A site that mixes exposed acidic side chains with nonpolar patches poses a double problem: a binder has to cover the greasy surface without stranding charged groups away from water. The target here, an ABM domain-containing protein from Pleosporales, presented such a site, formed largely by helices and loops. The binder was a nanobody of 122 residues. All structures and outcomes came from comparing computed models, and none was measured.

Target sequence: MTYTGPSISLHVHITIDPSNVEKFLEALKPGYEGVIAEPENTYFEVFHNPENPGEFKFVENWNGTKEWFMNVQMKKPYYEPYLAITEPMFIKERTFEIWGRMPGKEWVSVKETN

Starting nanobody: QVQLQESGGGLVQAGGSLRLSCAASGSIDSTSIMGWYRQAPGKEREFVATIAYDGFANYADSVKGRFTISRDNAKNTVYLQMNSLKPEDTAVYYCAVQLRVPGNPFLRTTYWGQGTQVTVSS

Here is the predicted structure of the unmutated complex.
């Protein structure tokens, strides 16, 4: 079944002290599992900056509008343990951007990796 | 609304110590994060330290081992013990409290104090 409604990409930047990386990823895991179980989530990847340990980027694609994401998805209660543990670790304010994904498949290429 | 009152700033010789205090009035709950930031002339405001309600603390690299943050939840007060002060620590120090926006756990409102001057002479 092909989804043809609005689709967005969420880009999150987080900066923590490098000494907390292991604890951060541990706390992230249950939230990550909750997110990837959502039928509207189509992509979730966590990136790190090799040159600045403790700097992370999340890229998340969602089948929905920005308004739906902000008013429905962001309010899911399973985020709470992640937020409670990780937000005190931030040494810079977390930022995020929401971008519209281009419609259709013309400007996306995904290849299976080993 | 939260109002913040800093105290404890002043002039101190290099190598000396100061203890900053910040009392918060208003409603503060267990999700709050209290902290200290500083701004030197001509520079952007920078993170110094934060502390969660349960006492988990983070520090900027430039102050690790010299500064200690603590909080007294019964008094809604956060402290910054500053030891081994250097001229580079000279700045206006701001207290901050981050409270969650009701109904949205990803959003926070930051309340700022007026700031207290710390001057470290060589």
């Amino acid at each position: 079944m092909t989804y043809t409604g609005p689709s967005i990409s969420l880009h999150v930047h987080i900066t923590i002290d490098p000494s907390n990386v292991e604890k951060f990823l541990e706390a992230l895991k249950p939230g990550y599992e909750g997110v990837i179980a959502e039928p509207e989530n189509t992509y979730f990847e966590v990136f790190h900056n090799p040159e600045n340990p403790g700097e992370f980027k999340f890229v998340e694609n969602w089948n929905g509008t920005k308004e739906w994401f902000m008013n429905v998805q962001m309010k899911k209660p399973y985020y709470e343990p992640y937020l409670a543990i990780t937000e005190p670790m931030f040494i810079k304010e977390r930022t995020f951007e929401i971008w519209g994904r281009m419609p259709g498949k013309e400007w996306v290429s995904v290849k299976e990796t080993n | 609304q939260v109002q913040l009152q800093e105290s404890g700033g002043g002039l101190v010789q290099a190598g000396g110590s100061l203890r900053l205090s910040c009392a918060a009035s208003g409603s503060i709950d267990s999700t709050s994060i209290m902290g200290w930031y500083r701004q030197a002339p001509g520079k952007e405001r920078e993170f110094v330290a934060t502390i969660a309600y349960d006492g988990f603390a983070n520090y900027a690299d430039s102050v690790k081992g010299r500064f200690t943050i603590s909080r007294d939840n019964a008094k809604n007060t956060v402290y910054l013990q500053m030891n081994s002060l250097k001229p580079e620590d000279t700045a206006v120090y701001y207290c901050a409290v981050q409270l969650r926006v009701p109904g949205n756990p990803f959003l926070r409102t930051t309340y700022w104090g007026q700031g207290t001057q710390v001057t470290v002479s060589s």

Residues were numbered sequentially along each chain, without an antibody numbering scheme. In the starting model, the nanobody's CDR3 formed salt bridges from R100 to target E80 and E87 and from R108 to target E87, while its F106 lay against target M74, Y79 and L83. I33 of CDR1 and T50, A52, F56 and N58 of CDR2 gathered around target P88 and M89. From the framework, F47 met target I91 and K64 paired with target D17, which also lay near the like-charged binder D61.

The first round tested R108W, replacing the CDR3 arginine that paired with target E87. Predicted affinity fell far below that of the starting design. The variant could not be placed on the target with confidence. Tryptophan offers bulk but no positive charge, so loss of the ion pair was a plausible cause.

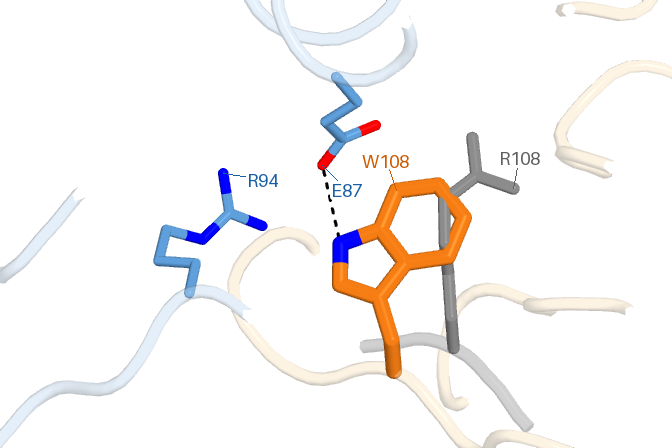
R108W beside target E87 and R94, with the old side chain in gray, the new one in orange and target residues in blue. These views use one predicted model apiece and draw its polar contacts as dashes; the description keeps to bonds found in a majority of the models.

Round 2 combined R100S+F106L in CDR3. The arginine had bridged to target E80 and E87, and the phenylalanine had rested on target M74, Y79 and L83, with its backbone hydrogen-bonded to target R94. Next to the starting design, this variant was predicted to bind far worse. No reliable pose emerged, and the cost of removing the charge could not be separated from that of removing the ring.

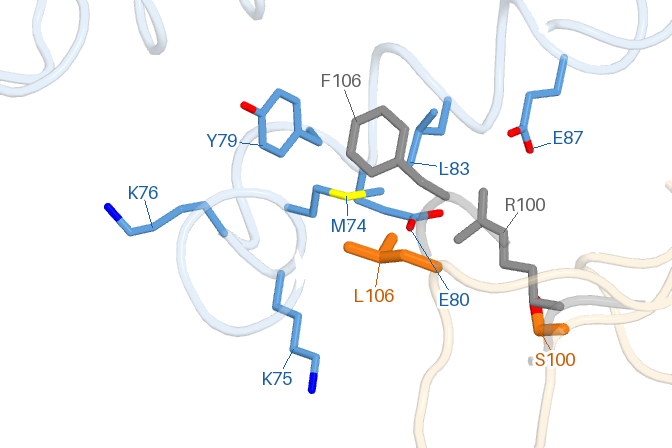
R100S+F106L laid onto the earlier design's pose, with target M74, Y79, E80, L83 and E87.

Round 3 introduced P105F at a CDR3 proline that only grazed target M74, K75, L83 and E87. Applied to the starting design, it disfavored predicted binding. The new contacts were uncertain, but a large ring may have been hard to accommodate where the loop passed close to the target.

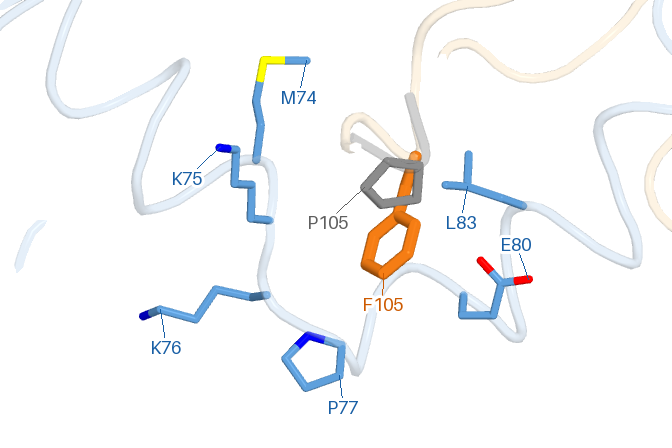
P105F near target M74, K75, E80 and L83.

In round 4, R100I changed only the CDR3 arginine that paired with target E80 and E87. It pushed modelled binding sharply downward and left no dependable pose. Isoleucine is shorter and cannot complement a carboxylate, which suggested that the charge or reach of arginine mattered even with binder F106 intact.

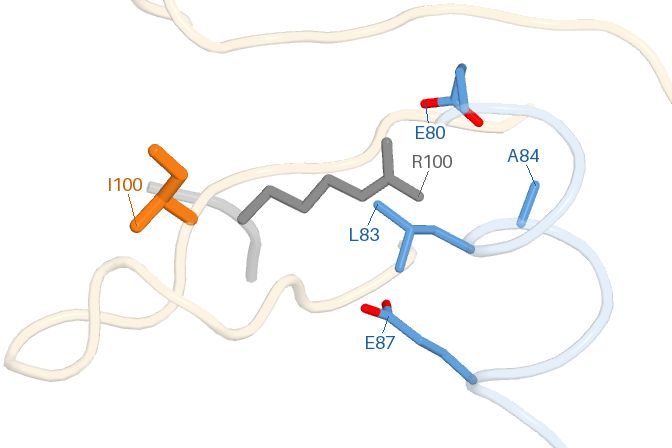
R100I facing target E80, L83, A84 and E87.

Round 5 made F56Y, adding a hydroxyl to the CDR2 ring that lay on target M89. Taken on its own, it appeared to disfavor predicted binding strongly. The hydroxyl may have demanded room or a polar partner that was unavailable, although no trustworthy pose was obtained to show this.

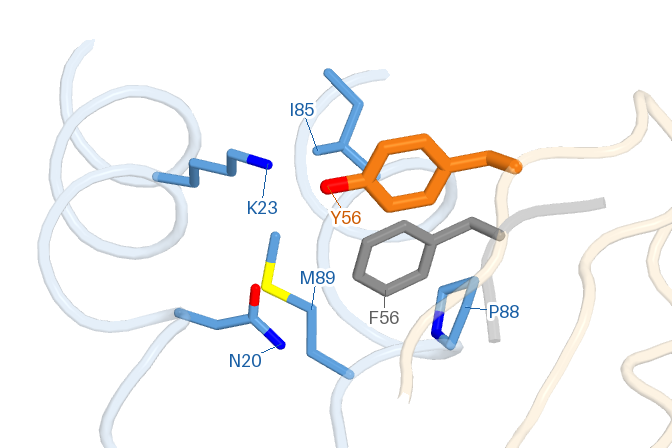
F56Y near target N20, K23, P88 and M89.

Round 6 returned to the CDR3 proline that skimmed target M74, K75, L83 and E87, this time with P105N. Predicted affinity improved over the start, and the variant became the best design so far. The asparagine only brushed target E80, L83 and E87, and binder T50 lost its hydrogen bond to the backbone of target P88, so the contacts did not explain the gain. A small, polar residue free of proline's backbone constraint may have let the loop settle more comfortably.

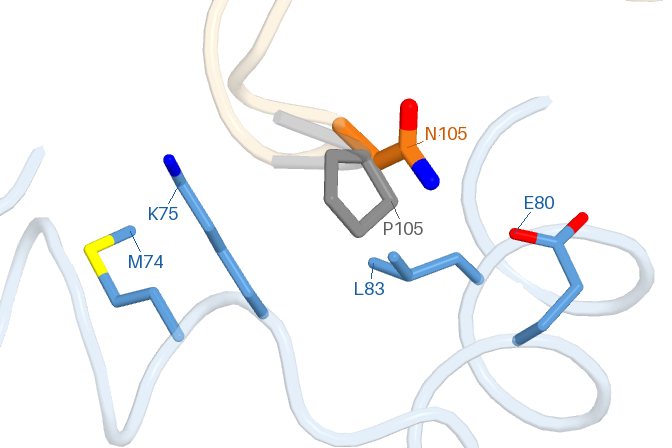
P105N beside target M74, K75, E80 and L83.

In round 7, N105K replaced that asparagine and its slight contact with target E80, L83 and E87. Next to the best design so far, the variant was predicted to bind worse, and asparagine stayed. Yet the lysine formed a salt bridge with target E80, hydrogen-bonded to the backbone of target M74 and K76, and lay along target M74, Y79 and L83. Binder N104 and F106 gained packing on target M74 and F69, respectively, while binder N58 lost a hydrogen bond to the backbone of target M89. The richer contacts did not account for the decline, but together with P105F the result suggested that large side chains suited this position poorly.

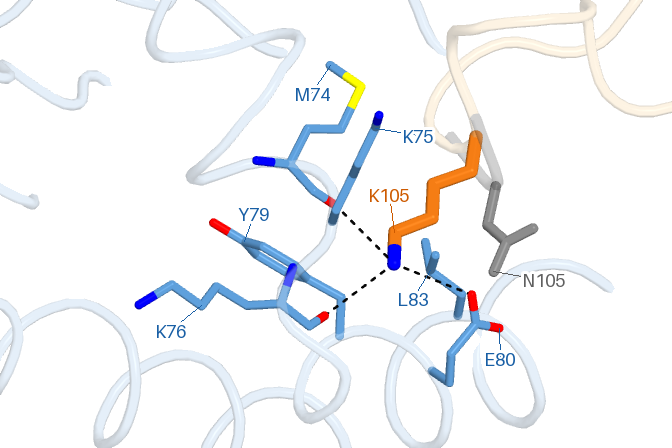
N105K among target M74, K76, Y79, E80 and L83.

Round 8 tested N104F at the neighboring CDR3 position, which had made only glancing contact with target M70 and M74. Applied to the best design so far, it was roughly neutral for predicted binding and was not kept. The ring settled against target K75, perhaps too peripheral a contact to matter.

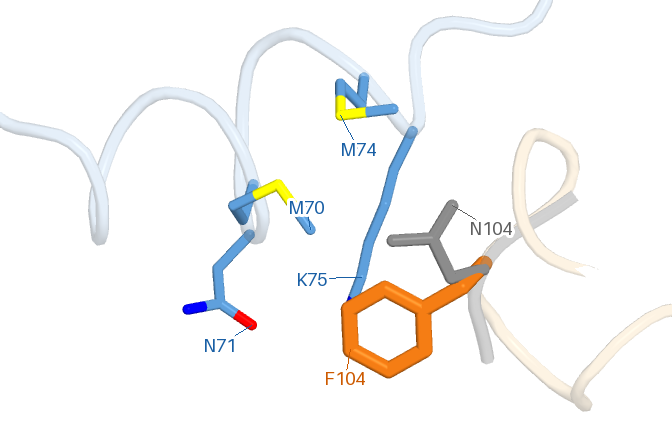
N104F near target M70, N71, M74 and K75.

Round 9 combined F106N+R108F, exchanging the CDR3 ring on target M74, Y79 and L83 for an amide and the arginine at target E87 for a ring. The pair drove computed binding steeply downward, with no credible pose. A polar group on a nonpolar patch and a nonpolar group beside an acid were both likely mismatches, but neither could be blamed alone.

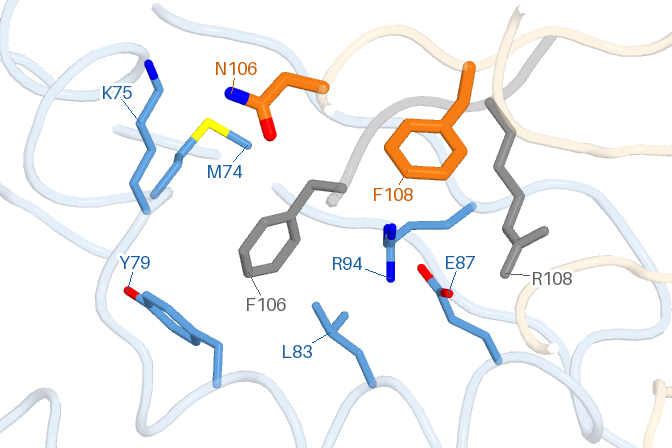
F106N+R108F laid onto the earlier design's pose, with target M74, Y79, L83, E87 and R94.

In round 10, A52L enlarged the CDR2 alanine that sat against target P88. By itself, it appeared to be strongly unfavorable for predicted binding. The complex could not be modelled with confidence. A methyl group probably filled the space over the proline, leaving too little for leucine.

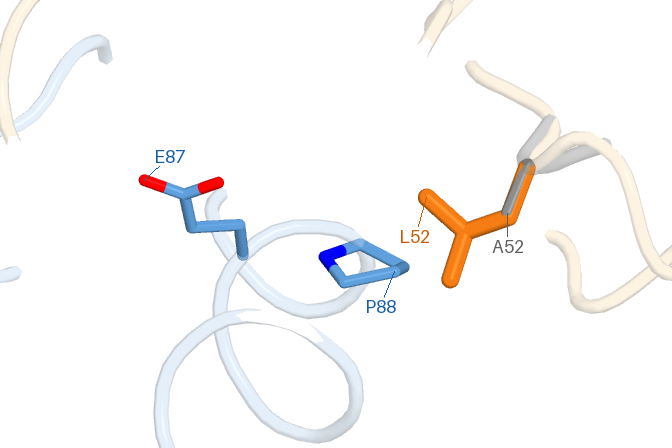
A52L laid onto the earlier design's pose, with target E87 and P88.

Round 11 made F106W at the CDR3 ring that covered target M74, Y79 and L83. Predicted affinity rose above that of the best design so far, and the substitution was carried forward with P105N. Tryptophan kept that packing and the backbone hydrogen bond to target R94, spread onto target Y82 and R94, and hydrogen-bonded to the backbone of target M74. The indole's larger face and NH donor apparently outweighed the loss of contacts that binder I33 and R100 had made with target E87.

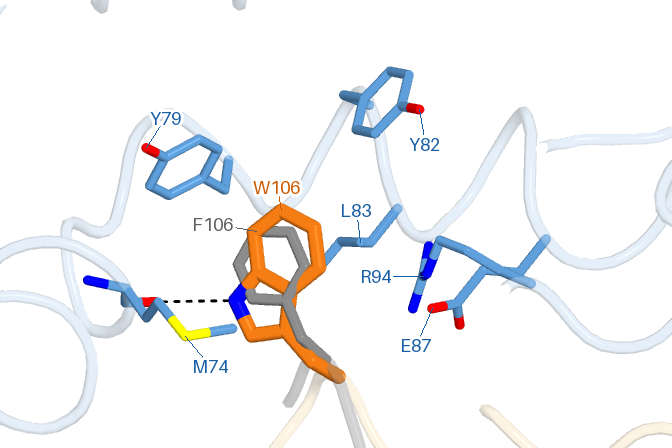
F106W among target M74, Y79, Y82, L83 and R94.

Round 12 introduced T110F at a CDR3 threonine with no consistent target contact. Compared with the best design so far, the variant was expected to bind worse and was set aside. The ring reached target E93, binder I33 regained target E87, and binder T50 and N58 hydrogen-bonded to the target's P88 backbone and N20, respectively. These gains did not explain the outcome, though a glutamate is a poor partner for a nonpolar ring.

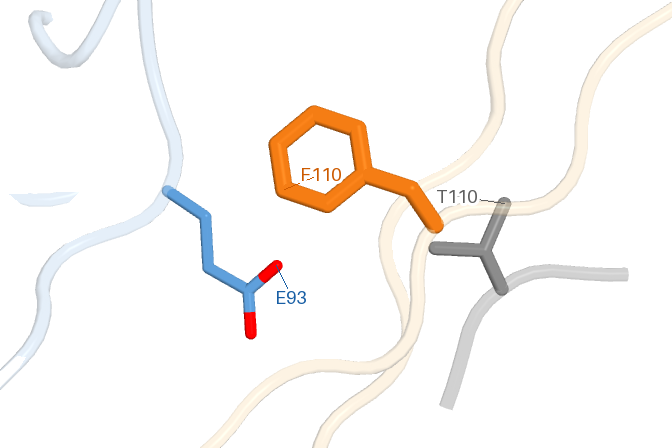
T110F beside target E93.

In round 13, R100V replaced the CDR3 arginine, which by then paired only with target E80. Applied to the best design so far, it strongly disfavored modelled binding, and the pose became uncertain. As with isoleucine, a branched hydrocarbon seemed unable to stand in for the salt bridge.

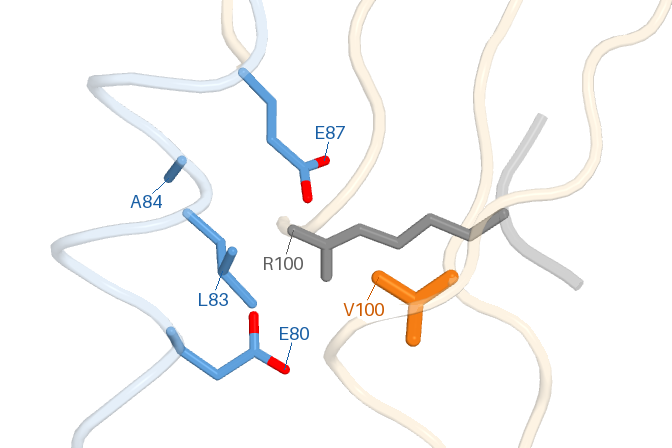
R100V facing target E80, L83, A84 and E87.

Round 14 tested F56S, removing the CDR2 ring that now rested on target P88 and M89. It pushed predicted binding upward and was retained. Serine made no lasting target contact, but binder I33 packed against target E87, binder T50 bonded to the backbone of target P88, and binder N58 bonded to target N20. Given the tyrosine result, less bulk here may have let neighboring residues seat better. The same contacts had appeared with T110F, however, so they were not a full explanation.

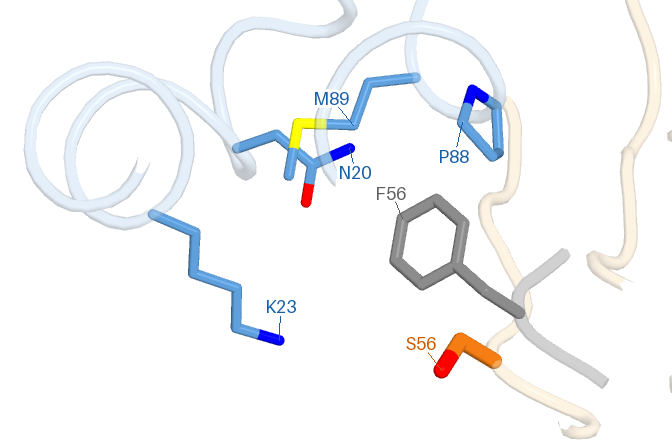
F56S near target N20, K23, P88 and M89.

Round 15 combined N58Y+G103W. The CDR2 asparagine had hydrogen-bonded to target N20 and the backbone of target P88 and touched target M89, whereas the CDR3 glycine had scarcely reached target K75. Taken as a pair, the substitutions appeared to favor predicted binding, and both were kept. Tyrosine traded the hydrogen bonds for packing across target N20, P88 and M89, while tryptophan found no stable contact. This pointed toward the tyrosine, but neither change was tested alone, and replacing glycine could also have altered the loop.

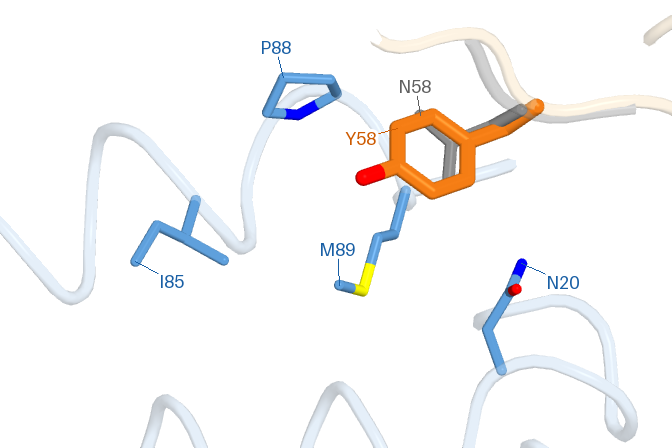
N58Y beside target N20, I85, P88 and M89.

In round 16, Y58K replaced the CDR2 ring spanning target N20, P88 and M89. Predicted affinity dropped far below that of the best design so far, and no convincing pose was found. Lysine probably lacked the flat surface for this patch and brought a charge that these neutral residues could not balance.

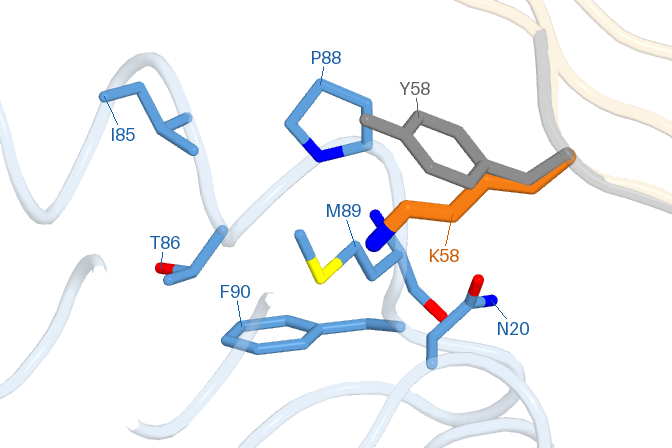
Y58K laid onto the earlier design's pose, with target N20, I85, P88 and M89.

Round 17 made R100G, deleting the CDR3 side chain that paired with target E80. Next to the best design so far, the variant was predicted to bind far worse. Glycine held no persistent contact with the target. Because removing the side chain was harmful, as nonpolar replacements had been, the missing salt bridge was the likeliest common cause.

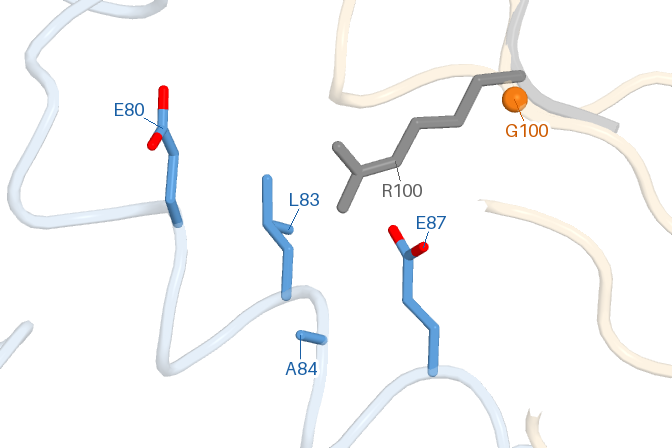
R100G facing target E80, L83, A84 and E87.

The best design overall came from round 15 and carried F56S+N58Y+G103W+P105N+F106W. It was predicted to bind far better than the starting nanobody, and its interface was modelled with confidence.

Final nanobody: QVQLQESGGGLVQAGGSLRLSCAASGSIDSTSIMGWYRQAPGKEREFVATIAYDGSAYYADSVKGRFTISRDNAKNTVYLQMNSLKPEDTAVYYCAVQLRVPWNNWLRTTYWGQGTQVTVSS

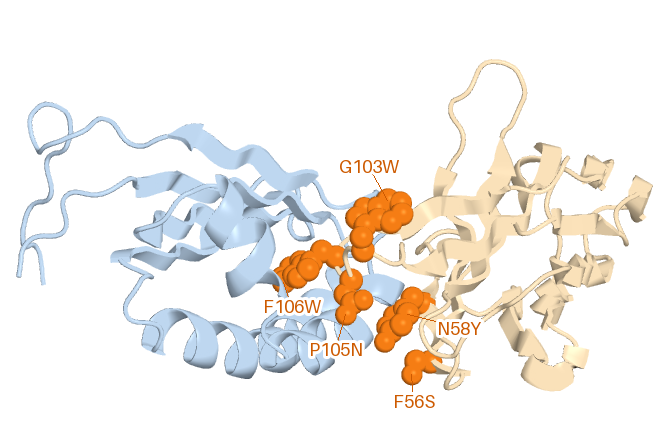
The final complex, with the target in pale blue, the binder in pale orange and the side chains that differ from the start as orange spheres.

Overall, the predictions favored a binder that met the target's acids with long, positive side chains and its nonpolar patches with aromatic ones. In CDR3, this meant R100 at target E80, R108 at target E87, and W106 against target M74, Y79, Y82, L83, R94 and F96. Around target P88 and M89, they favored small residues at binder positions 52 and 56 and tyrosine at 58, whose gain was seen only together with binder W103. Binder I33, F47, T50 and K64 completed the interface but were never varied. At binder position 105, compact, polar asparagine was preferred. The changes to avoid were loss of either arginine, added bulk at binder positions 52, 56 or 105, lysine at 58 and phenylalanine at 110, even where the new side chain made more contacts.